The starting design was a nanobody of 115 residues, set against an HTH marR-type domain-containing protein from Actinomycetes. Every structure and binding outcome here came from computation, and none was measured.

Target sequence: MSSETPSIAHDGRHSKEAELRRQLGAEVRALQSATDAVDAATAERLGINRTDLHCLDVLTQRDSAAPSELAAALGLTTGSVTAMLDRLARLGYLTREPDPQDRRKSVVRATEETRRGAADLYGPLAEEGAALMARYSLPELELLVDFLRRNRELQERHAERLRERAG

Starting nanobody: QVQLQESGGGLVQPGGSLRLSCAASGSIRSFLGMGWYRQPPGKQREWVATIFGNDKIKYADSVKGRFAISRDNAKNTVYLQMNDLKPEDTAVYYCNALGRYWVSWGQGTQVTVSS

Predicted complex (target, then binder):
């Protein structure tokens, strides 16, 4: 407990910080991989590709969307969006109807079966996520939000840099 | 942002019944689920029941057979029928609603079971 204890405690704190910094990086990567695995399994279960799943994810969070809004959200050309919407409509995942305000435009909606399927696939995850978040105090939640937002922004900036080099 | 408002709490004797209501400000057809939690005096909030958008239902063991959760999509309302109430059911009851990337809570309604 002599002079060695203060040095050990100080070195231990420095080593603890280094370990935590490593763990944070590892957990960010692991979370991305786990989320991708959920999406891949969901797409396979629904018999659709990952872009199709992203489209349904966007639609189930809204009442409806225009095809141009979907193209923008998904980073697709008009032709690619049209083909995707045709496929998903044939599978019964969405409907397309003329816009009541402008019949030259169409409005896309997820079907009720798609909305019920989302509840089946994601409902338990959402419930457990809510319970998980309840374990944290307000200051802890503020810190988590800040960290995740900054990390997301870092990734988005890098993705843009990579696209600029390719183009 | 989804707003939730609970109602139907009150004082009841052991063995009695109450029905709680939770009205949502938006269409609950698009929610992944809605449910009830409760916070007994001096304790942490605990899960009670959930009804998912696909109509699957789950209950905590402590309330199975006594409580029934149901949904009325036309009224955007979820109910909790509570029967055979016991003093240990005394709590503030909170409704929640679940989306893919969000959760909303009501402000709670007091249920007191007192002999």
């Amino acid at each position: 407990m002599s002079s060695e204890t203060p040095s050990i405690a100080h070195d231990g704190r420095h080593s603890k910080e280094a370990e935590l910094r490593r763990q944070l990086g590892a957990e960010v990567r692991a979370l991305q991989s786990a989320t991708d695995a959920v999406d891949a399994a969901t797409a396979e279960r629904l018999g659709i590709n990952r872009t199709d799943l992203h489209c349904l994810d966007v639609l189930t969070q809204r009442d409806s969307a225009a095809p141009s809004e979907l193209a923008a959200a998904l980073g697709l050309t008009t032709g690619s969006v049209t083909a995707m919407l045709d496929r998903l409509a044939r599978l019964g995942y969405l409907t397309r109807e003329p816009d009541p305000q402008d019949r030259r435009k169409s409005v896309v909606r997820a079907t009720e079966e798609t909305r019920r399927g989302a509840a089946d696939l994601y409902g338990p995850l959402a419930e457990e996520g809510a319970a998980l978040m309840a374990r944290y105090s307000l200051p802890e939640l503020e810190l988590l939000v800040d960290f995740l937002r900054r990390n997301r922004e870092l990734q988005e900036r890098h993705a843009e840099r990579l696209r600029e080099r390719a183009g | 942002q989804v707003q939730l408002q609970e109602s139907g709490g009150g004082l009841v004797q052991p063995g009695g019944s109450l029905r709680l209501s939770c009205a949502a400000s938006g269409s609950i057809r698009s929610f992944l689920g809605m449910g009830w939690y409760r916070q007994p005096p001096g304790k942490q909030r605990e899960w009670v029941a959930t009804i998912f958008g696909n109509d699957k239902i789950k209950y905590a063991d402590s309330v199975k057979g006594r409580f029934a959760i149901s949904r009325d999509n036309a009224k955007n309302t979820v109910y909790l029928q509570m029967n055979d109430l016991k003093p240990e059911d005394t709590a503030v009851y909170y409704c929640n609603a679940l989306g893919r990337y969000w959760v909303s809570w009501g402000q709670g309604t007091q249920v007191t079971v007192s002999s």

Numbering runs sequentially along each chain, not by an antibody scheme. The nanobody sat on a mostly helical surface rich in acidic residues. In CDR1, Arg29 paired with target Glu112, and Leu32 lay against target Ala118 and Tyr122. In CDR2, Asp55 and Lys56 formed salt bridges with target Arg116 and Asp120. Binder Trp47, Thr50, Phe52, Lys58 and Leu98 surrounded target Glu127, while the CDR3 residues Arg100 and Tyr101 reached target Asp57.

## Trial 1: R100K

Binder Arg100 formed salt bridges with target Asp39 and Asp57 and rested against Tyr122. With R100K, predicted affinity was about the same as that of the starting design, which remained the incumbent. Lysine kept both bridges and added a hydrogen bond to Tyr122, although binder Asn54 and Tyr101 lost some packing. Either long cation apparently suited this acidic spot.

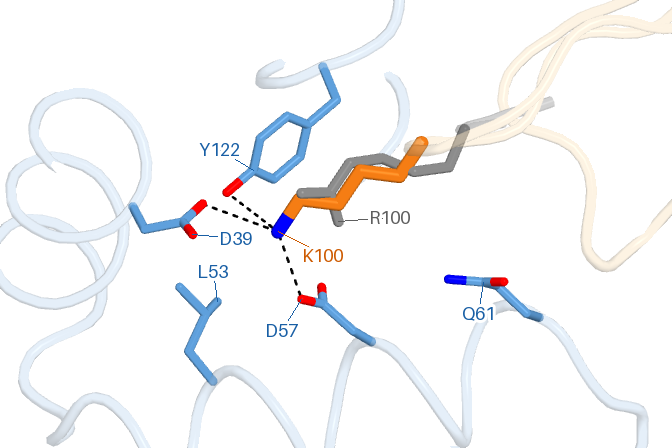
R100K beside target Asp39, Asp57 and Tyr122, with the old side chain in gray, the new one in orange and target residues in blue. Each close-up shows one of several predicted models, with close polar atoms joined by dashes; the description keeps to bonds found in a majority of the models.

## Trial 2: S30T+L98E

Ser30 in CDR1 only grazed target Thr60 and Arg115, while Leu98 in CDR3 lay against target Ala126 and Glu127. The modelled consequence of S30T+L98E for complex formation was a large loss, and no reliable binding arrangement emerged. Placing a carboxylate beside Glu127 was a plausible cause, but the two replacements were not separated.

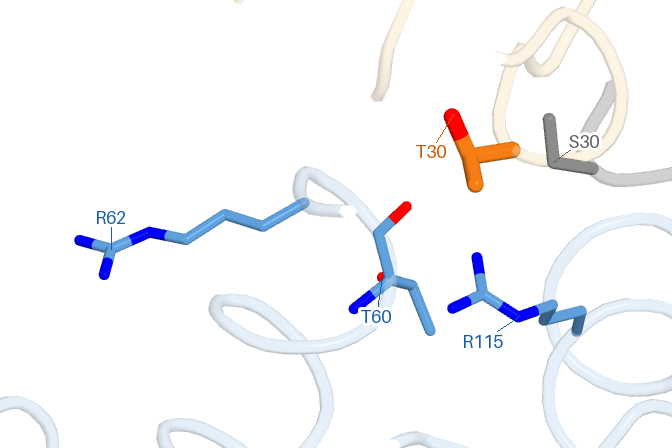
S30T with target Thr60, Arg62 and Arg115.

## Trial 3: I57L+K58N

In CDR2, Ile57 had no lasting target contact, and Lys58 formed a salt bridge with target Glu127. The I57L+K58N variant's predicted grip was tighter than before, and it became the incumbent.

Leu57 still made no consistent contact, while Asn58 hydrogen-bonded to Glu127. Binder Tyr37 gained a hydrogen bond to the backbone of target Ala131, and binder Trp47 and Tyr101 gained packing against target Glu127 and Asp57, respectively. A shorter, neutral donor may have let the framework settle closer, though neither replacement was tested alone.

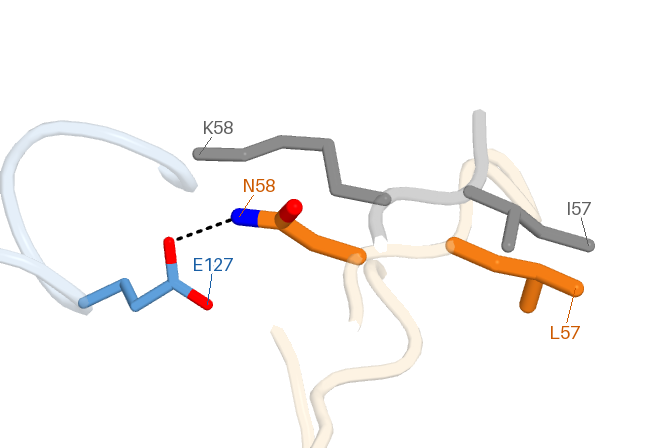
I57L+K58N with target Glu127.

## Trial 4: S30N

Binder Ser30 made only glancing contact with target Thr60, Arg62 and Arg115. In the model, S30N looked like a better binder than the incumbent and took its place, keeping I57L+K58N.

Asn30 lay against target Gln61 and Arg62 and hydrogen-bonded to Asp63 and Arg115, while binder Arg100 lost its packing on Gln61. An amide reaches farther than serine's hydroxyl and can both donate and accept hydrogen bonds, which probably let it link the target's loop to the neighboring helix.

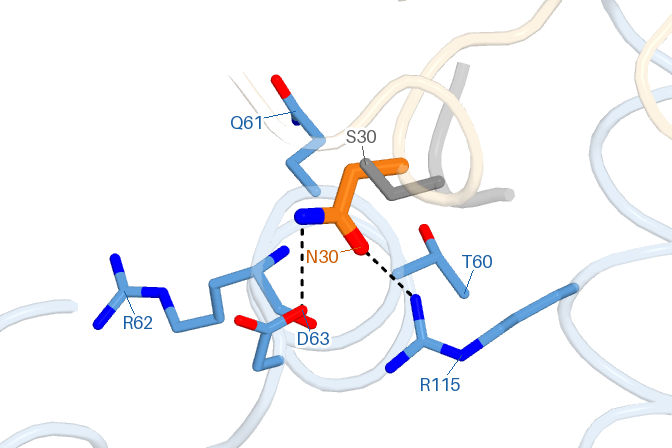
S30N among target Gln61, Arg62, Asp63 and Arg115.

## Trial 5: R100L

Binder Arg100 bridged target Asp39 and Asp57, and both touched and hydrogen-bonded to Tyr122. Versus the incumbent, R100L was predicted to be the weaker binder. Leucine rested against Asp57 and Tyr122 but made none of the polar links, and binder Asn30 lost its packing on target Gln61 and Arg62. Since lysine had been tolerated, the missing positive charge was the likely problem.

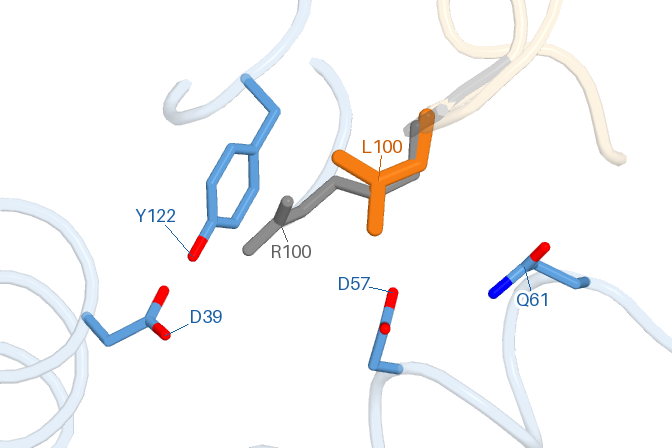
R100L near target Asp39, Asp57 and Tyr122.

## Trial 6: F52R+R100W

Phe52 in CDR2 covered target Gly123, Pro124 and Glu127, and binder Arg100 held the Asp39 and Asp57 pair. The computed affinity of F52R+R100W was far lower than the incumbent's, with no dependable pose. The pair removed both a ring suited to a flat stretch of helix and a cation suited to an acidic patch, so either could have been responsible.

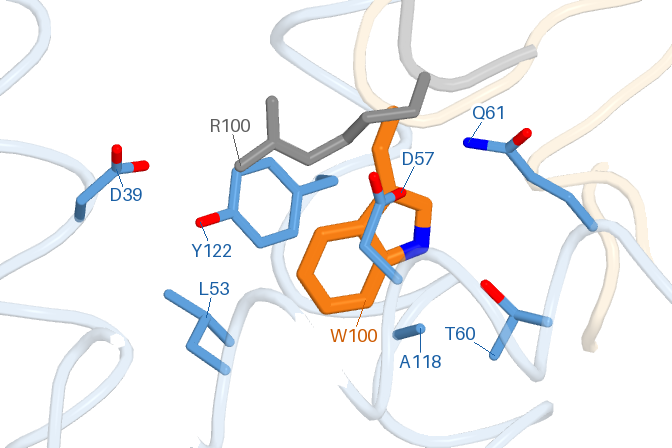
R100W with target Asp39, Asp57, Gln61 and Tyr122.

## Trial 7: Y101F

Tyr101 in CDR3 hydrogen-bonded to target Asp57. Y101F made essentially no difference to predicted complex formation, and the incumbent stayed. Lacking the hydroxyl, Phe101 merely brushed target Asp57 and Gln61, suggesting that the hydrogen bond had contributed little.

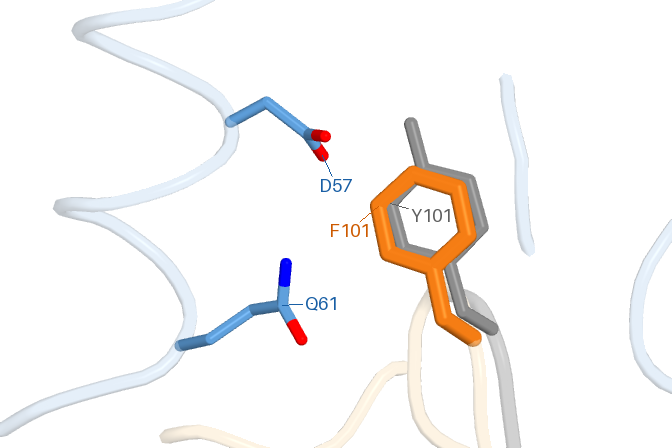
Y101F beside target Asp57 and Gln61.

## Trial 8: N30A+N54V

Binder Asn30 engaged target Gln61, Arg62, Asp63 and Arg115. Asn54 in CDR2 lay against target Arg116 and Ala119, with a backbone hydrogen bond to Arg116. The N30A+N54V variant's modelled grip was much looser than before, and its placement was uncertain. Alanine could not supply Asn30's side-chain hydrogen bonds, and branched valine may have strained the CDR2 turn, but their shares were unknown.

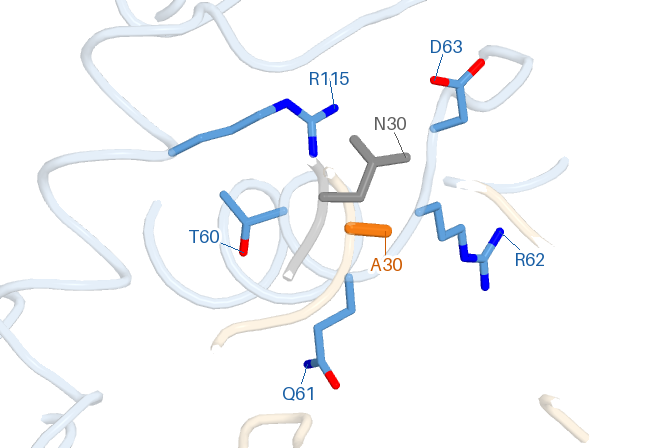
N30A with target Gln61, Arg62, Asp63 and Arg115.

## Trial 9: T50D

Thr50 in CDR2 touched target Glu127 and hydrogen-bonded to it. T50D looked like a far worse binder than the incumbent in the prediction, which yielded no trustworthy pose. This single replacement swapped a hydrogen-bond donor for a negative charge beside an enclosed carboxylate, making repulsion the likely explanation.

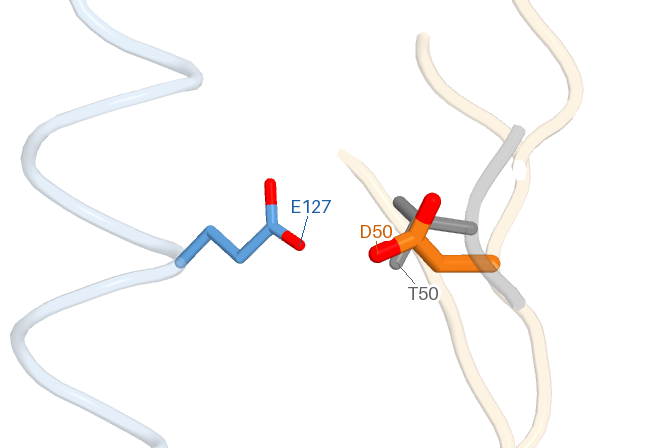
T50D next to target Glu127.

## Trial 10: W102E

Trp102 in CDR3 scarcely reached target Gln61. Versus the incumbent, W102E was computed to be the stronger binder, and it was carried forward with the three earlier replacements. Glu102 had no persistent target contact, although binder Arg29 gained a backbone hydrogen bond with target Arg115. The contacts did not readily explain the result, and any effect on loop shape remained a guess.

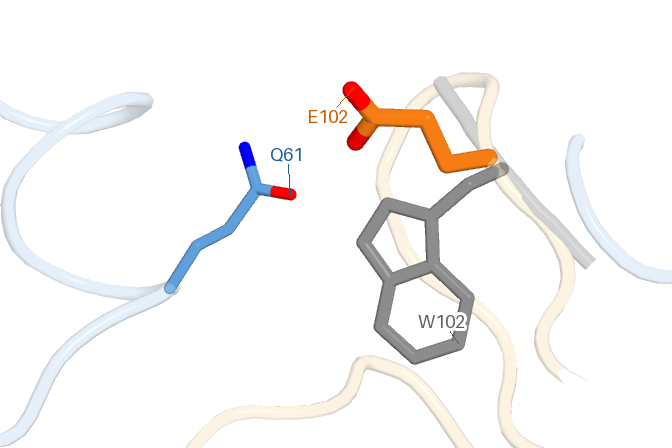
W102E with target Gln61.

## Trial 11: L98F

Binder Leu98 rested on target Ala126 and Glu127. With L98F, predicted affinity fell far below the incumbent's. Phenylalanine touched the same two residues, but binder Tyr37 lost its hydrogen bond to target Ala131, and Trp47's packing and Asn58's hydrogen bond to Glu127 disappeared. The larger ring probably propped the surfaces apart.

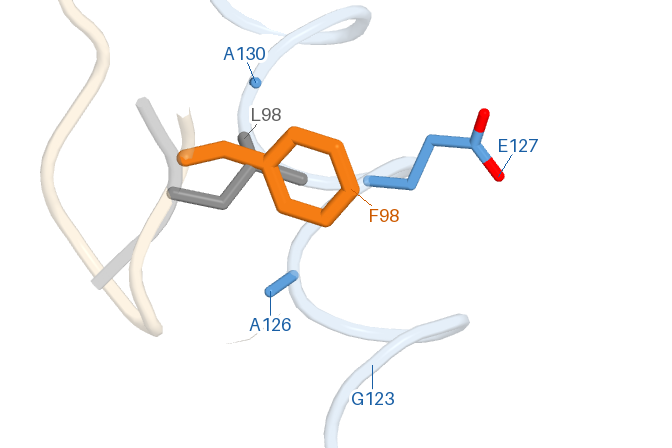
L98F against target Ala126, Glu127 and Ala130.

## Trial 12: R29S+N58K

Binder Arg29 paired with target Glu112 and had a backbone hydrogen bond with Arg115, despite their like charges. Binder Asn58 hydrogen-bonded to target Glu127. For modelled complex formation, R29S+N58K meant a loss.

Ser29 kept the backbone bond but not the salt bridge. Lys58 restored its original bridge to Glu127, while binder Trp47 lost its packing there. That fitted the idea from trial 3 that asparagine sat better, though losing Arg29 could also have explained the decline.

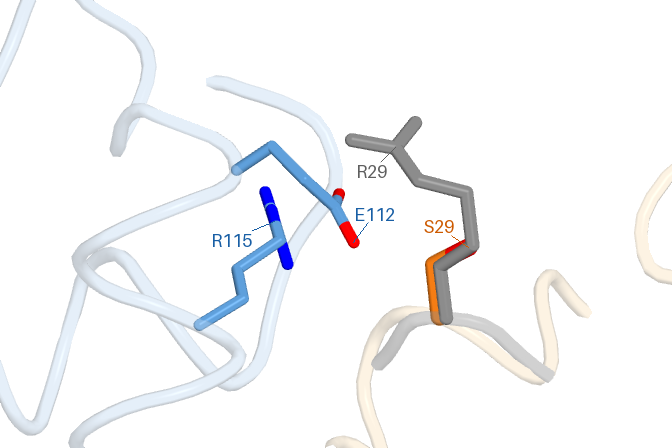
R29S near target Glu112 and Arg115.

## Trial 13: S27Y

Ser27 in CDR1 lightly touched target Asp63. The S27Y variant's predicted grip was looser than before. Tyrosine settled against Asp63, but binder Asn30 lost its hydrogen bond to that residue, and Arg29 lost its backbone bond with target Arg115. The added bulk apparently displaced more useful contacts.

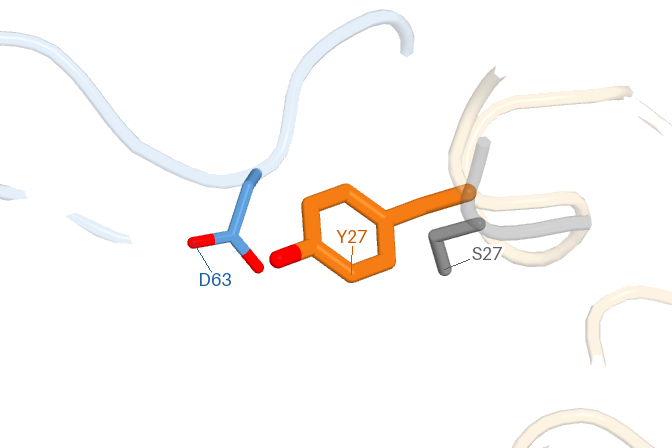
S27Y beside target Asp63.

## Trial 14: G53W+R100F

Gly53 in CDR2 skimmed target Arg116 and Ala119. In this incumbent, binder Arg100 bridged target Asp39 and lay against Asp57 and Tyr122. By computation, G53W+R100F looked like a much worse binder.

Trp53 contacted target Glu112, Arg115 and Arg116, Phe100 contacted Gln61 and Tyr122, and binder Tyr37 reached Ala130. However, the Asp39 bridge vanished, as did binder Phe52's packing on target Pro124 and the hydrogen bonds from binder Asn30 and Asn54 to Asp63 and Arg116. Crowding and lost charge may both have contributed.

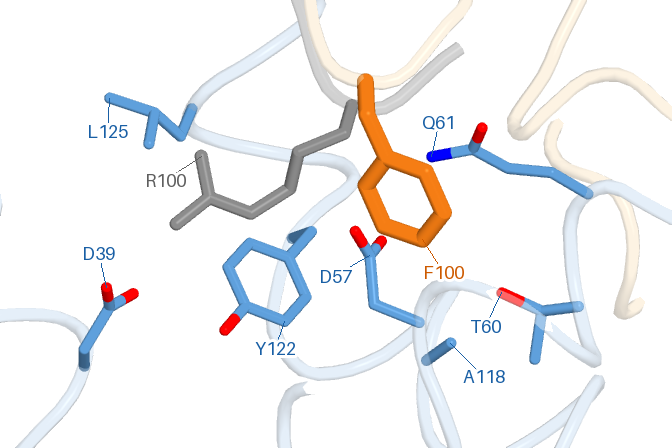
R100F with target Asp39, Asp57, Gln61 and Tyr122.

## Trial 15: Y101F

In the incumbent carrying W102E, binder Tyr101 only grazed target Thr35. Y101F was predicted to bind about equally well and was not kept. Phe101 made no stable target contact, again suggesting that the hydroxyl was dispensable.

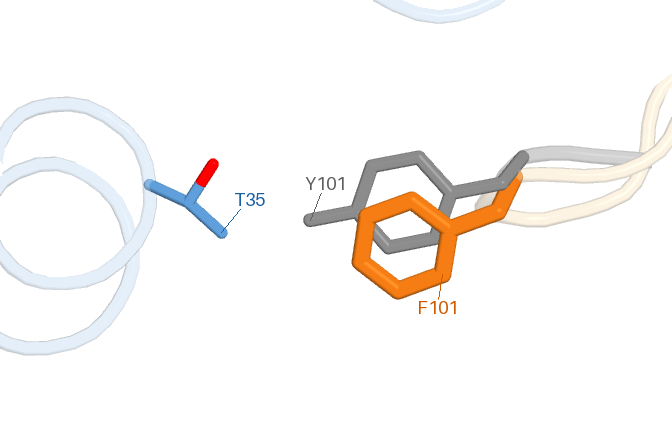
Y101F with target Thr35.

## Trial 16: R29Y+R100Q

Binder Arg29 and Arg100 formed salt bridges with target Glu112 and Asp39, respectively. The computed affinity of R29Y+R100Q was far lower than the incumbent's, and both bridges were gone.

Tyr29 kept the backbone bond with target Arg115 and lay across Gln61, Arg62 and Asp63, while Gln100 hydrogen-bonded to Gln61. Binder Asn54 gained contacts with target Asp120, but Asn30 lost its links to Arg62, Asp63 and Arg115. Tyrosine may have intruded on Asn30's site, compounding the loss of charge, though the effects were not separated.

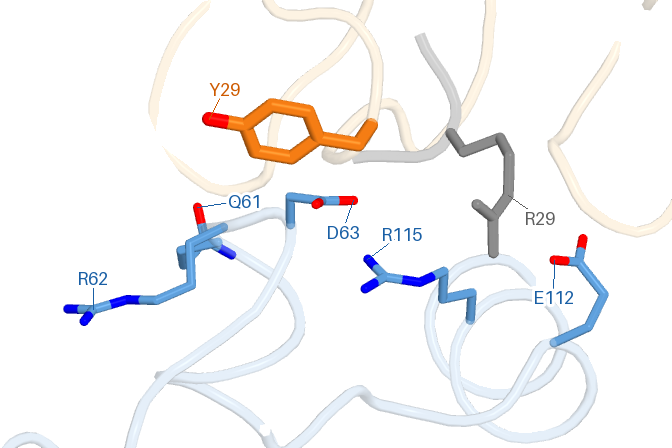
R29Y among target Gln61, Arg62, Asp63, Glu112 and Arg115.

## The resulting design

The best design came from trial 10 and carried S30N+I57L+K58N+W102E. It was predicted to bind far better than the start, with a confidently modelled interface.

Final nanobody: QVQLQESGGGLVQPGGSLRLSCAASGSIRNFLGMGWYRQPPGKQREWVATIFGNDKLNYADSVKGRFAISRDNAKNTVYLQMNDLKPEDTAVYYCNALGRYEVSWGQGTQVTVSS

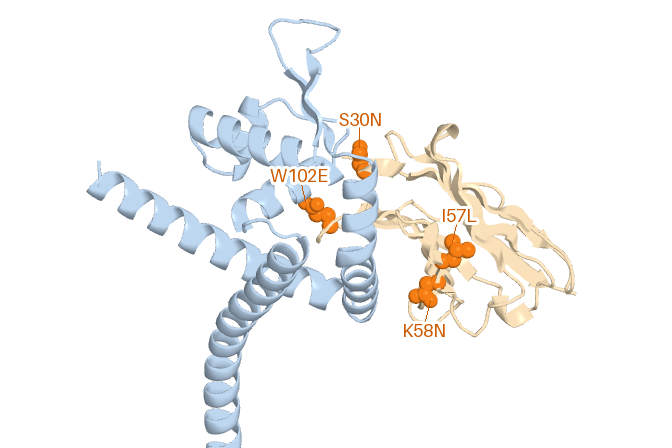
The whole final complex, with the target in pale blue, the binder in pale orange and side chains that differ from the start as orange spheres.

## What this target wants

The predictions favored neutral hydrogen-bond donors around target Glu127, supplied by binder Trp47, Thr50 and Asn58, with a moderately sized hydrophobe, leucine, at 98. They also favored a long cation at binder position 100, facing target Asp39 and Asp57, and asparagine at 30 to engage target Asp63 and Arg115. Glutamate at 102 helped for unclear reasons, while the hydroxyl of Tyr101 mattered little.

Binder Arg29, Asp55 and Lys56 supplied complementary charges, Leu32, Phe52 and Val103 supplied nonpolar packing, and Tyr37 and Asn54 added hydrogen bonds. None of these was tested alone.

The predictions argued against an acid at binder position 50, a neutral residue at 100, and aromatic bulk at 27 or 98. Paired replacements also cast doubt on an acid at 98 and large rings at 29 or 53. On this surface, new packing tended not to pay when it disturbed the existing polar contacts.